Reshaping a minibinder for a Pseudomonas sigma-54 interaction protein

The target is a sigma-54 factor interaction domain-containing protein from Pseudomonas, possibly just one domain of it: MFFRGSLRQFNERYERNMTWGLEALDLLCEYAWPGNIRELINLVERLVVTCESDTIEALDLPEEILNLHVDRLNQNRLPLRKVLENAERSAILSAIRVHKTTRLAAKALGVSQATIVQKMKRWERSD

The starting binder has 64 residues: SYFDELLEKAEELLKQGASEEEASVLIMRLIRALKNGSPRHRARIIVLLQLLVRRIQRLEEREQ

The predicted pose of the binder on its target:
């Protein structure tokens, strides 16, 4: 794949040991259409020169690439609402595990206990 | 701004290895920020949410 070959070449040129984060590589593949190769090569060089860490993460990528990803979530039957609901569920379930009660979890998350209880009942029916 | 500070803190914690508690609090703050209509950082917030969920999942798997 072009991204791995380009990264290796710039790593050698700039004496870096950069690697791709898996999520960053997935996002680049979504964006990398034929005709954008020069732009993508220039991006890889810029990342190798400017990134402070040795791993290129998704958030190191330009805003255009992140925007395209979000637009495709809406088009590819993964509606944004479900992404947000899954994130909310993960946060609430984790807070309950850490704090042991819905009351303490609600306080930690800054939401009402009633909201947590209602959402937990909904999720139990769906599972 | 408070919004920019939230994004910067979330990015720092992901690089350092956020705890389950830190990730959970950040998720809820980021969801609230999206609902308050800050479109400038919408894509970055959504990507952050996906990364924080994966962080929680990986931590849960190691507790088995």
């Amino acid at each position: 794949m072009f991204f791995r070959g380009s990264l290796r070449q710039f790593n050698e040129r700039y004496e870096r040991n950069m690697t791709w984060g898996l999520e960053a590589l997935d996002l680049l593949c979504e964006y990398a259409w034929p005709g954008n190769i020069r732009e993508l090569i220039n991006l890889v060089e810029r990342l190798v020169v400017t990134c402070e860490s040795d791993t290129i993460e998704a958030l190191d990528l330009p805003e255009e690439i992140l925007n395209l990803h979000v637009d495709r979530l809406n088009q590819n039957r993964l509606p944004l609402r479900k992404v947000l609901e899954n994130a909310e569920r993960s946060a609430i379930l984790s807070a309950i595990r850490v704090h042991k009660t819905t009351r303490l979890a609600a306080k930690a998350l800054g939401v009402s206990q009633a909201t947590i209880v209602q959402k937990m009942k909904r999720w139990e029916r769906s599972d | 701004s408070y919004f920019d500070e939230l994004l910067e803190k979330a990015e720092e914690l992901l690089k350092q290895g956020a705890s389950e508690e830190e990730a959970s609090v950040l998720i809820m703050r980021l969801i609230r920020a999206l609902k308050n209509g800050s479109p400038r950082h919408r894509a970055r917030i959504i990507v952050l949410l996906q990364l924080l969920v994966r962080r929680i999942q990986r931590l849960e798997e190691r507790e088995q």

The binder's second helix lies along the target from Leu84 to Leu109. Its third helix shares that stretch and also reaches target Glu23 and Leu59 to Val70, while its first touches Leu59. Every structure here, and every gain, loss or tie, is computed rather than measured. Swapped residues belong to the binder, and the partners they touch belong to the target. The reference is the best design so far, initially the starting binder.

Problem: Ala43 rests against target Leu66 and Asn67. What does A43K do?

Solution: The model sees little difference. Lys43 meets Val70 instead, and salt bridges gained elsewhere may offset lost polar contacts.

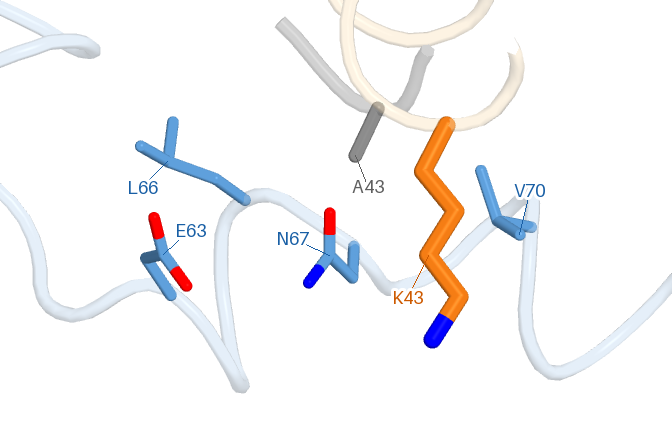
A43K near target Glu63, Leu66, Asn67 and Val70, with the old side chain gray, the new one orange and target residues blue. In every panel, a dashed line is a polar contact in that particular model; a bond that most other predictions lack is treated as absent in the text.

Problem: Glu20 forms a salt bridge with target Arg97. How does E20L fare?

Solution: Predicted binding is about the same. Leu20 lies against Val98, so a nonpolar contact seems to replace the charge pair adequately.

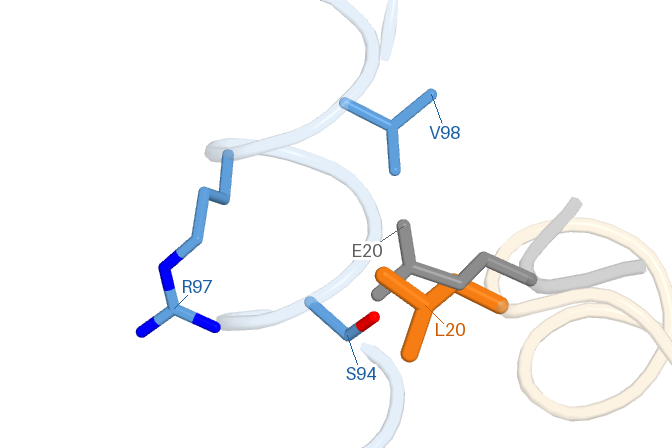
E20L near target Ser94, Arg97 and Val98.

Problem: Glu21 hydrogen-bonds to target His99, while Met28, Ile31 and Val53 cover the patch from Ala87 to Ala91. What follows from E21I, M28Y, I31N and V53H?

Solution: The design badly underperforms in silico. His53 adds hydrogen bonds, but Ile21 loses one and Asn31 hardly reaches the target. Lost nonpolar packing at position 31 is one possible cause.

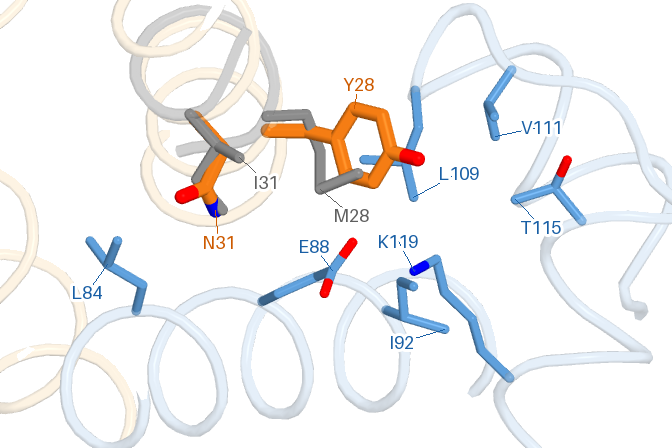
M28Y and I31N near target Leu84, Glu88, Ile92 and Leu109.

Problem: Ile56 touches target Ser94. What about I56M?

Solution: It ties with the reference in silico. Met56 shifts to Ser90, which binder Val53 stops touching, apparently an even exchange.

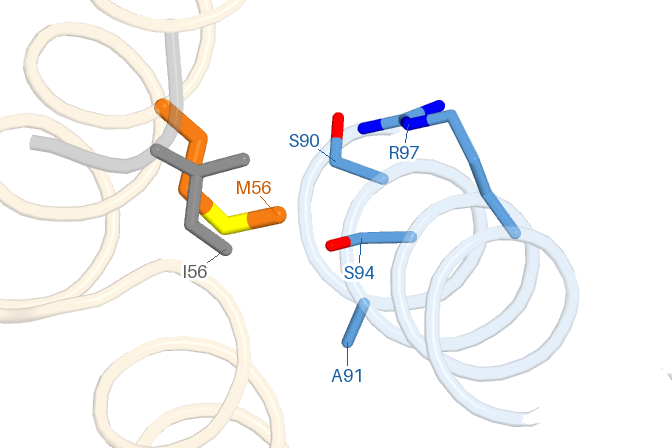
I56M near target Ser90 and Ser94.

Problem: Glu20 pairs with target Arg97, Arg32 grazes Leu109 to Val111, Ile46 contacts Val70 and Leu80, and Arg54 pairs with Glu23. What do E20M, R32Y, I46M and R54H do?

Solution: Expected binding hardly moves. Tyr32 and His54 find no lasting partner, perhaps balanced by Met20 on Ser94 and Val98, and Met46 on Leu80 and Val83.

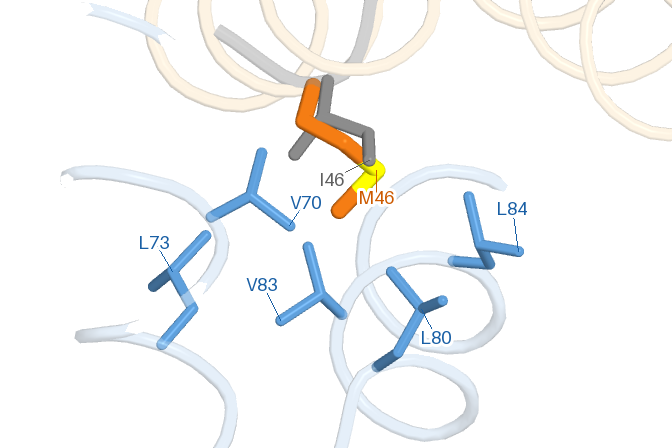
I46M near target Val70, Leu80 and Val83.

Problem: Lys15 brushes target Asp60, Gln50 hydrogen-bonds to His69, and binder Glu20 and Glu60 both pair with Arg97. How do K15R, E20L, Q50N and E60K fare?

Solution: This design is expected to be a stronger binder and becomes the reference, carrying all four swaps forward. Arg15 pairs with Asp60 and Leu20 meets Val98, while binder Arg54 and Arg55 gain bridges to Glu30 and Glu23. These may outweigh the lost bonds to Arg97 and His69, though no single swap can be credited.

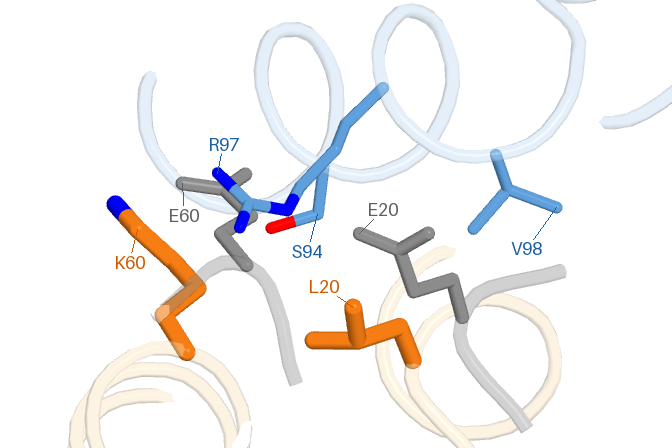
E20L and E60K near target Arg97 and Val98.

Problem: Leu49 sits against target Ala87. What does L49H do?

Solution: By the model, it is far less likely to bind, and no reliable placement emerges. Polar histidine probably suits this nonpolar contact poorly.

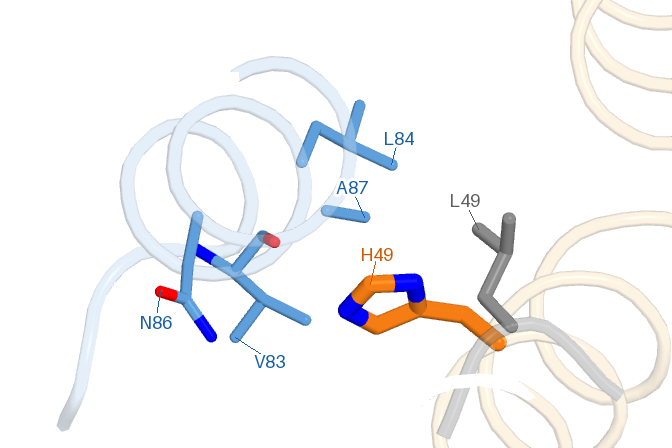
L49H, laid onto the reference's pose, near target Val83, Leu84 and Ala87.

Problem: Asn50 only skims target His69. What happens with N50A?

Solution: The design underperforms in silico. Ala50 keeps no regular contact, suggesting that even a light polar touch here is useful.

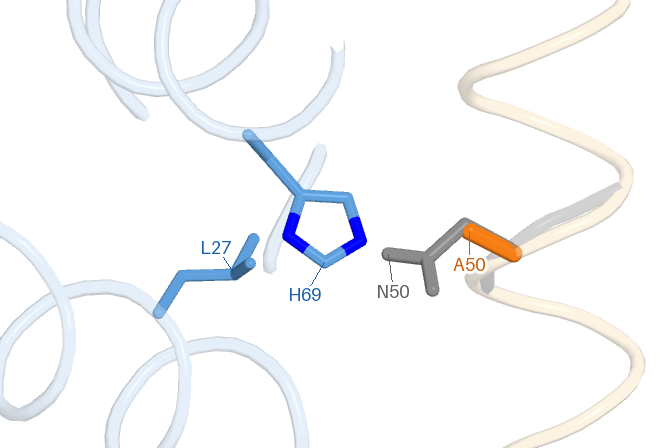
N50A near target Leu27 and His69.

Problem: Glu11 touches target Leu59, Glu21 bonds to His99, Ile27 covers Ala87 and Ala91, and Arg58 meets Leu22 and Asp26. What of E11N, E21S, I27T and R58L?

Solution: A weaker binder is expected. Asn11 and Thr27 keep the old partners, but Ser21 loses the hydrogen bond and Leu58 the Asp26 salt bridge, either of which could contribute.

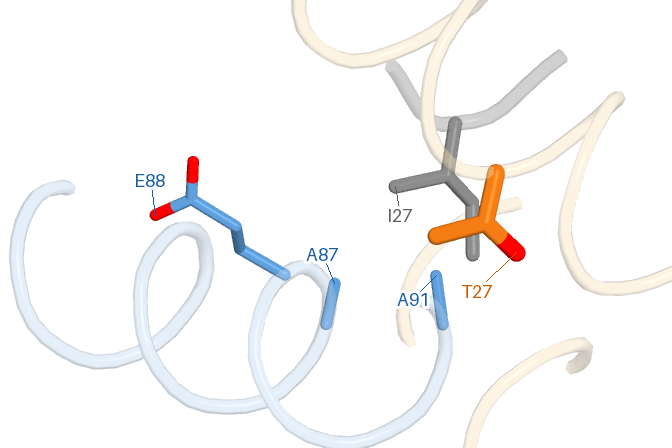
I27T near target Ala87 and Ala91.

Problem: Leu14 touches target Leu59, Glu21 bonds to His99, Ser24 bonds to the Ala91 backbone, and Arg55 pairs with Glu23. What do L14I, E21L, S24D and R55Q bring?

Solution: Binding becomes much less likely, by the model. With no dependable pose, contacts cannot explain why, although burying a charge at position 24 could be costly.

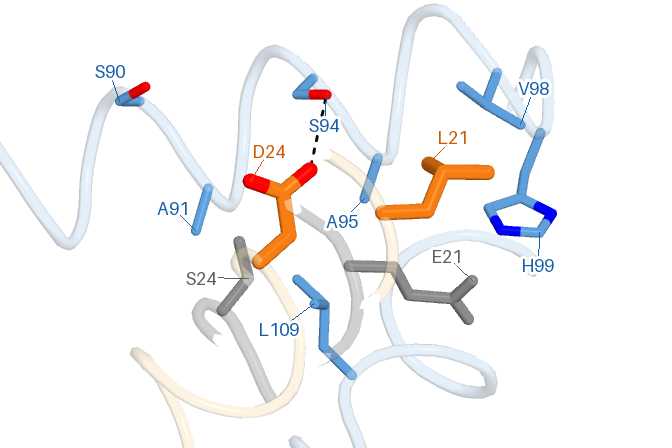
S24D and E21L near target Ala91, Ser94 and His99.

Problem: Glu11 contacts target Leu59, His41 has no regular partner, Arg42 grazes Leu80, and Arg44 grazes Leu59 and Leu66. How do E11Q, H41E, R42Q and R44K fare?

Solution: They underperform the reference in silico. Gln11 and Lys44 both meet Leu59, but binder Leu51 leaves it and Arg15 trades Asp60 for Glu57. That rearrangement may be the cost.

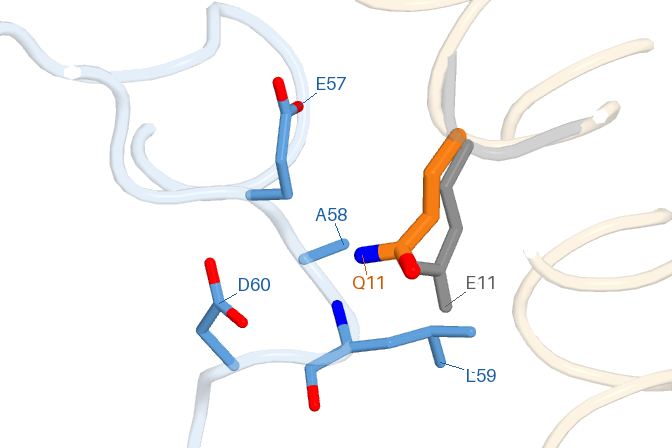
E11Q near target Glu57 and Leu59, with the old binder laid onto the new pose.

Problem: Leu20 meets target Val98, Val25 skims Ala108 and Leu109, Ile31 covers Ala87 and Glu88, and Asn50 skims His69. What follows from L20Y, V25M, I31N and N50H?

Solution: The model expects a much weaker binder and cannot place it with confidence. I31N appears in a second steep decline, which casts suspicion on it without isolating it.

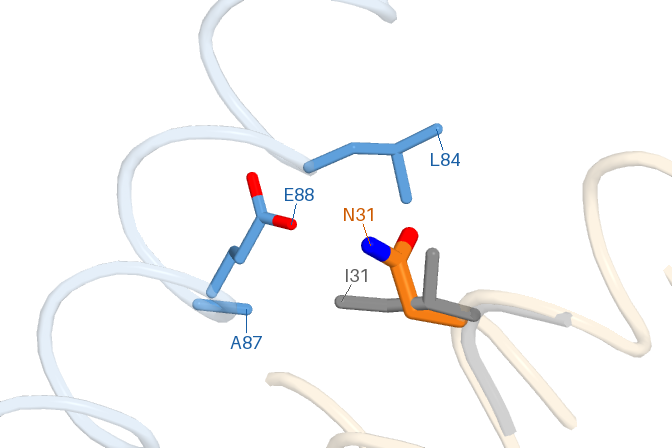
I31N, laid onto the reference's pose, near target Leu84, Ala87 and Glu88.

Problem: Leu14 touches target Leu59, Ser24 bonds to Ala91, Leu34 meets Leu84, and Arg54 pairs with Glu30. What do L14K, S24I, L34W and R54K do?

Solution: In silico, the design underperforms by a wide margin. Lys14 pairs with Asp60 and Ile24 spreads onto Ser94, Ala95 and Leu109, but binder positions 15, 54 and 55 lose their salt bridges. Added bulk may shift the binder off those partners.

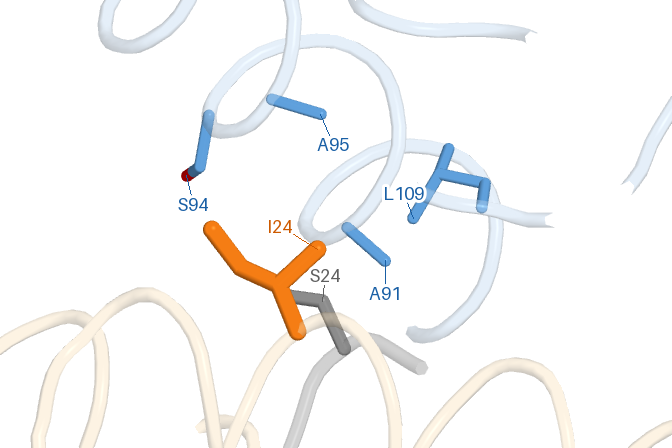
S24I near target Ala91, Ser94, Ala95 and Leu109.

Problem: Arg54 lies along target Glu23 and pairs with Glu30. What about R54L alone?

Solution: It is less likely to bind, by the model. Leu54 reaches target Leu27, apparently too little to replace the Glu30 bridge. The earlier tie involving R54H came before that bridge formed, so context may matter.

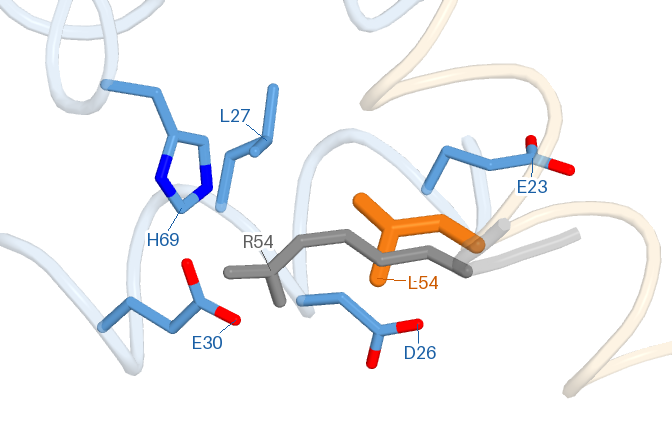
R54L near target Glu23, Leu27 and Glu30.

Problem: Lys60 leans on target Arg97. What does K60R change?

Solution: Predicted binding stays level. Arg60 sits close to the like charge of Arg97, but lysine is positive too, which may explain the tie.

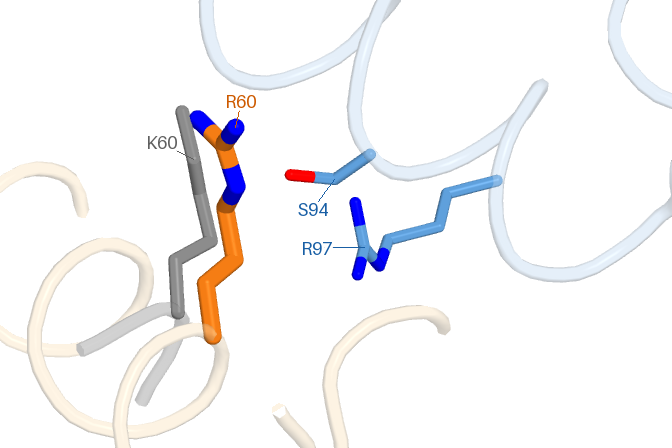
K60R near target Ser94 and Arg97.

Problem: Ile56 now contacts target Ser90 and Ser94. How does I56A fare?

Solution: It outperforms the reference in silico and takes its place. Ala56 scarcely touches either serine, while binder Leu20 gains Ser94 and Arg97, and Glu21 gains Val98, though Ser24 and Met28 lose some contacts. Since methionine is neutral here, removing bulk may be what lets the second helix resettle.

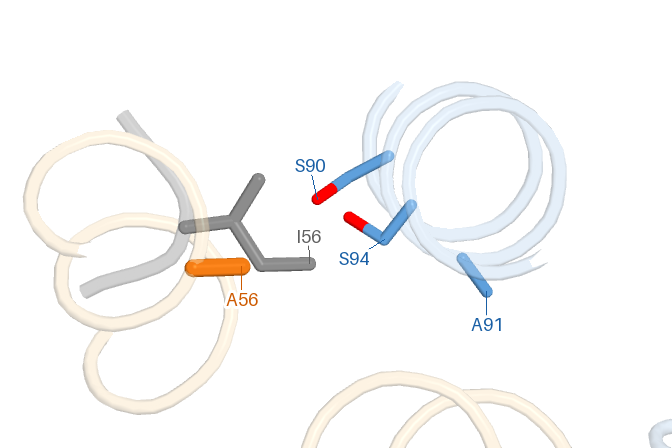
I56A near target Ser90, Ala91 and Ser94.

Problem: Leu51 nestles against target Ala58 and Leu59. What happens with L51R?

Solution: A far weaker binder is predicted. Arg51 only grazes Leu59, and binder Leu14 and Arg15 lose their partners. A charge in this nonpolar patch probably unsettles its neighbours.

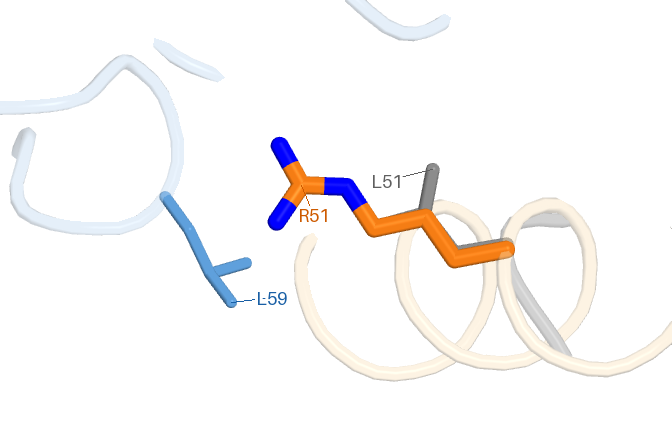
L51R near target Leu59, with the old binder laid onto the new pose.

Problem: Glu11 touches target Leu59, Leu20 covers Ser94, Arg97 and Val98, Lys35 brushes Leu84, and Arg55 pairs with Glu23 and Glu57. What do E11R, L20F, K35Q and R55K do?

Solution: The design is much less likely to bind, by the model. Arg11 gains a bridge to Asp60, but Phe20 keeps only Ser94, and Gln35 and Lys55 have no lasting partners. Losing the Arg55 bridges is a plausible contributor.

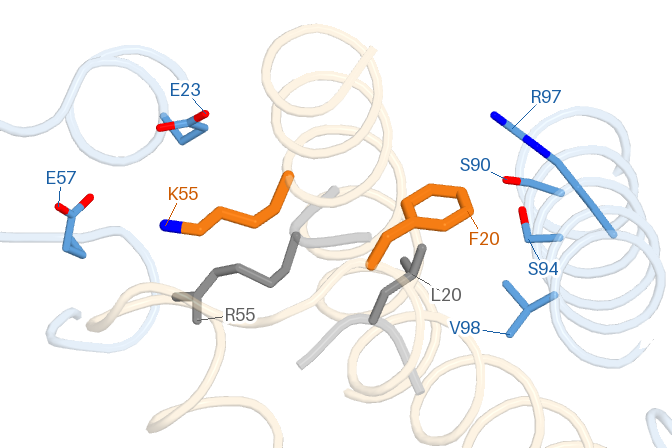
L20F and R55K near target Glu23, Glu57, Ser94 and Val98.

The best design carries K15R, E20L, Q50N, I56A and E60K, has a confidently predicted interface, and far outperforms the start in silico: SYFDELLEKAEELLRQGASLEEASVLIMRLIRALKNGSPRHRARIIVLLNLLVRRAQRLKEREQ

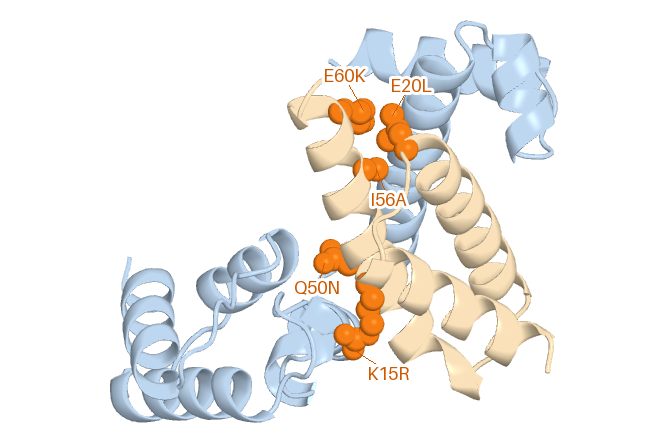
The final complex, with the target pale blue, the binder pale orange and side chains that differ from the start as orange spheres.

The predictions favor nonpolar binder side chains on two target patches: Leu51 and probably Leu14 around Leu59, and Leu49 and probably Ile31 around Ala87. They also favor arginines at binder positions 15, 54, 55 and 58, facing the target's acidic Asp60, Glu30, Glu23, Glu57 and Asp26, although only position 54 is tested alone. Binder position 50 does better with asparagine than alanine beside target His69, position 56 prefers a small side chain, and positions 20 and 60 tolerate some variety.

The model disfavors histidine at binder position 49 and arginine at 51, which argues against polar groups in those patches. Less certainly, because the swaps come in groups, it disfavors asparagine at 31 and bulky or charged replacements for Ser24.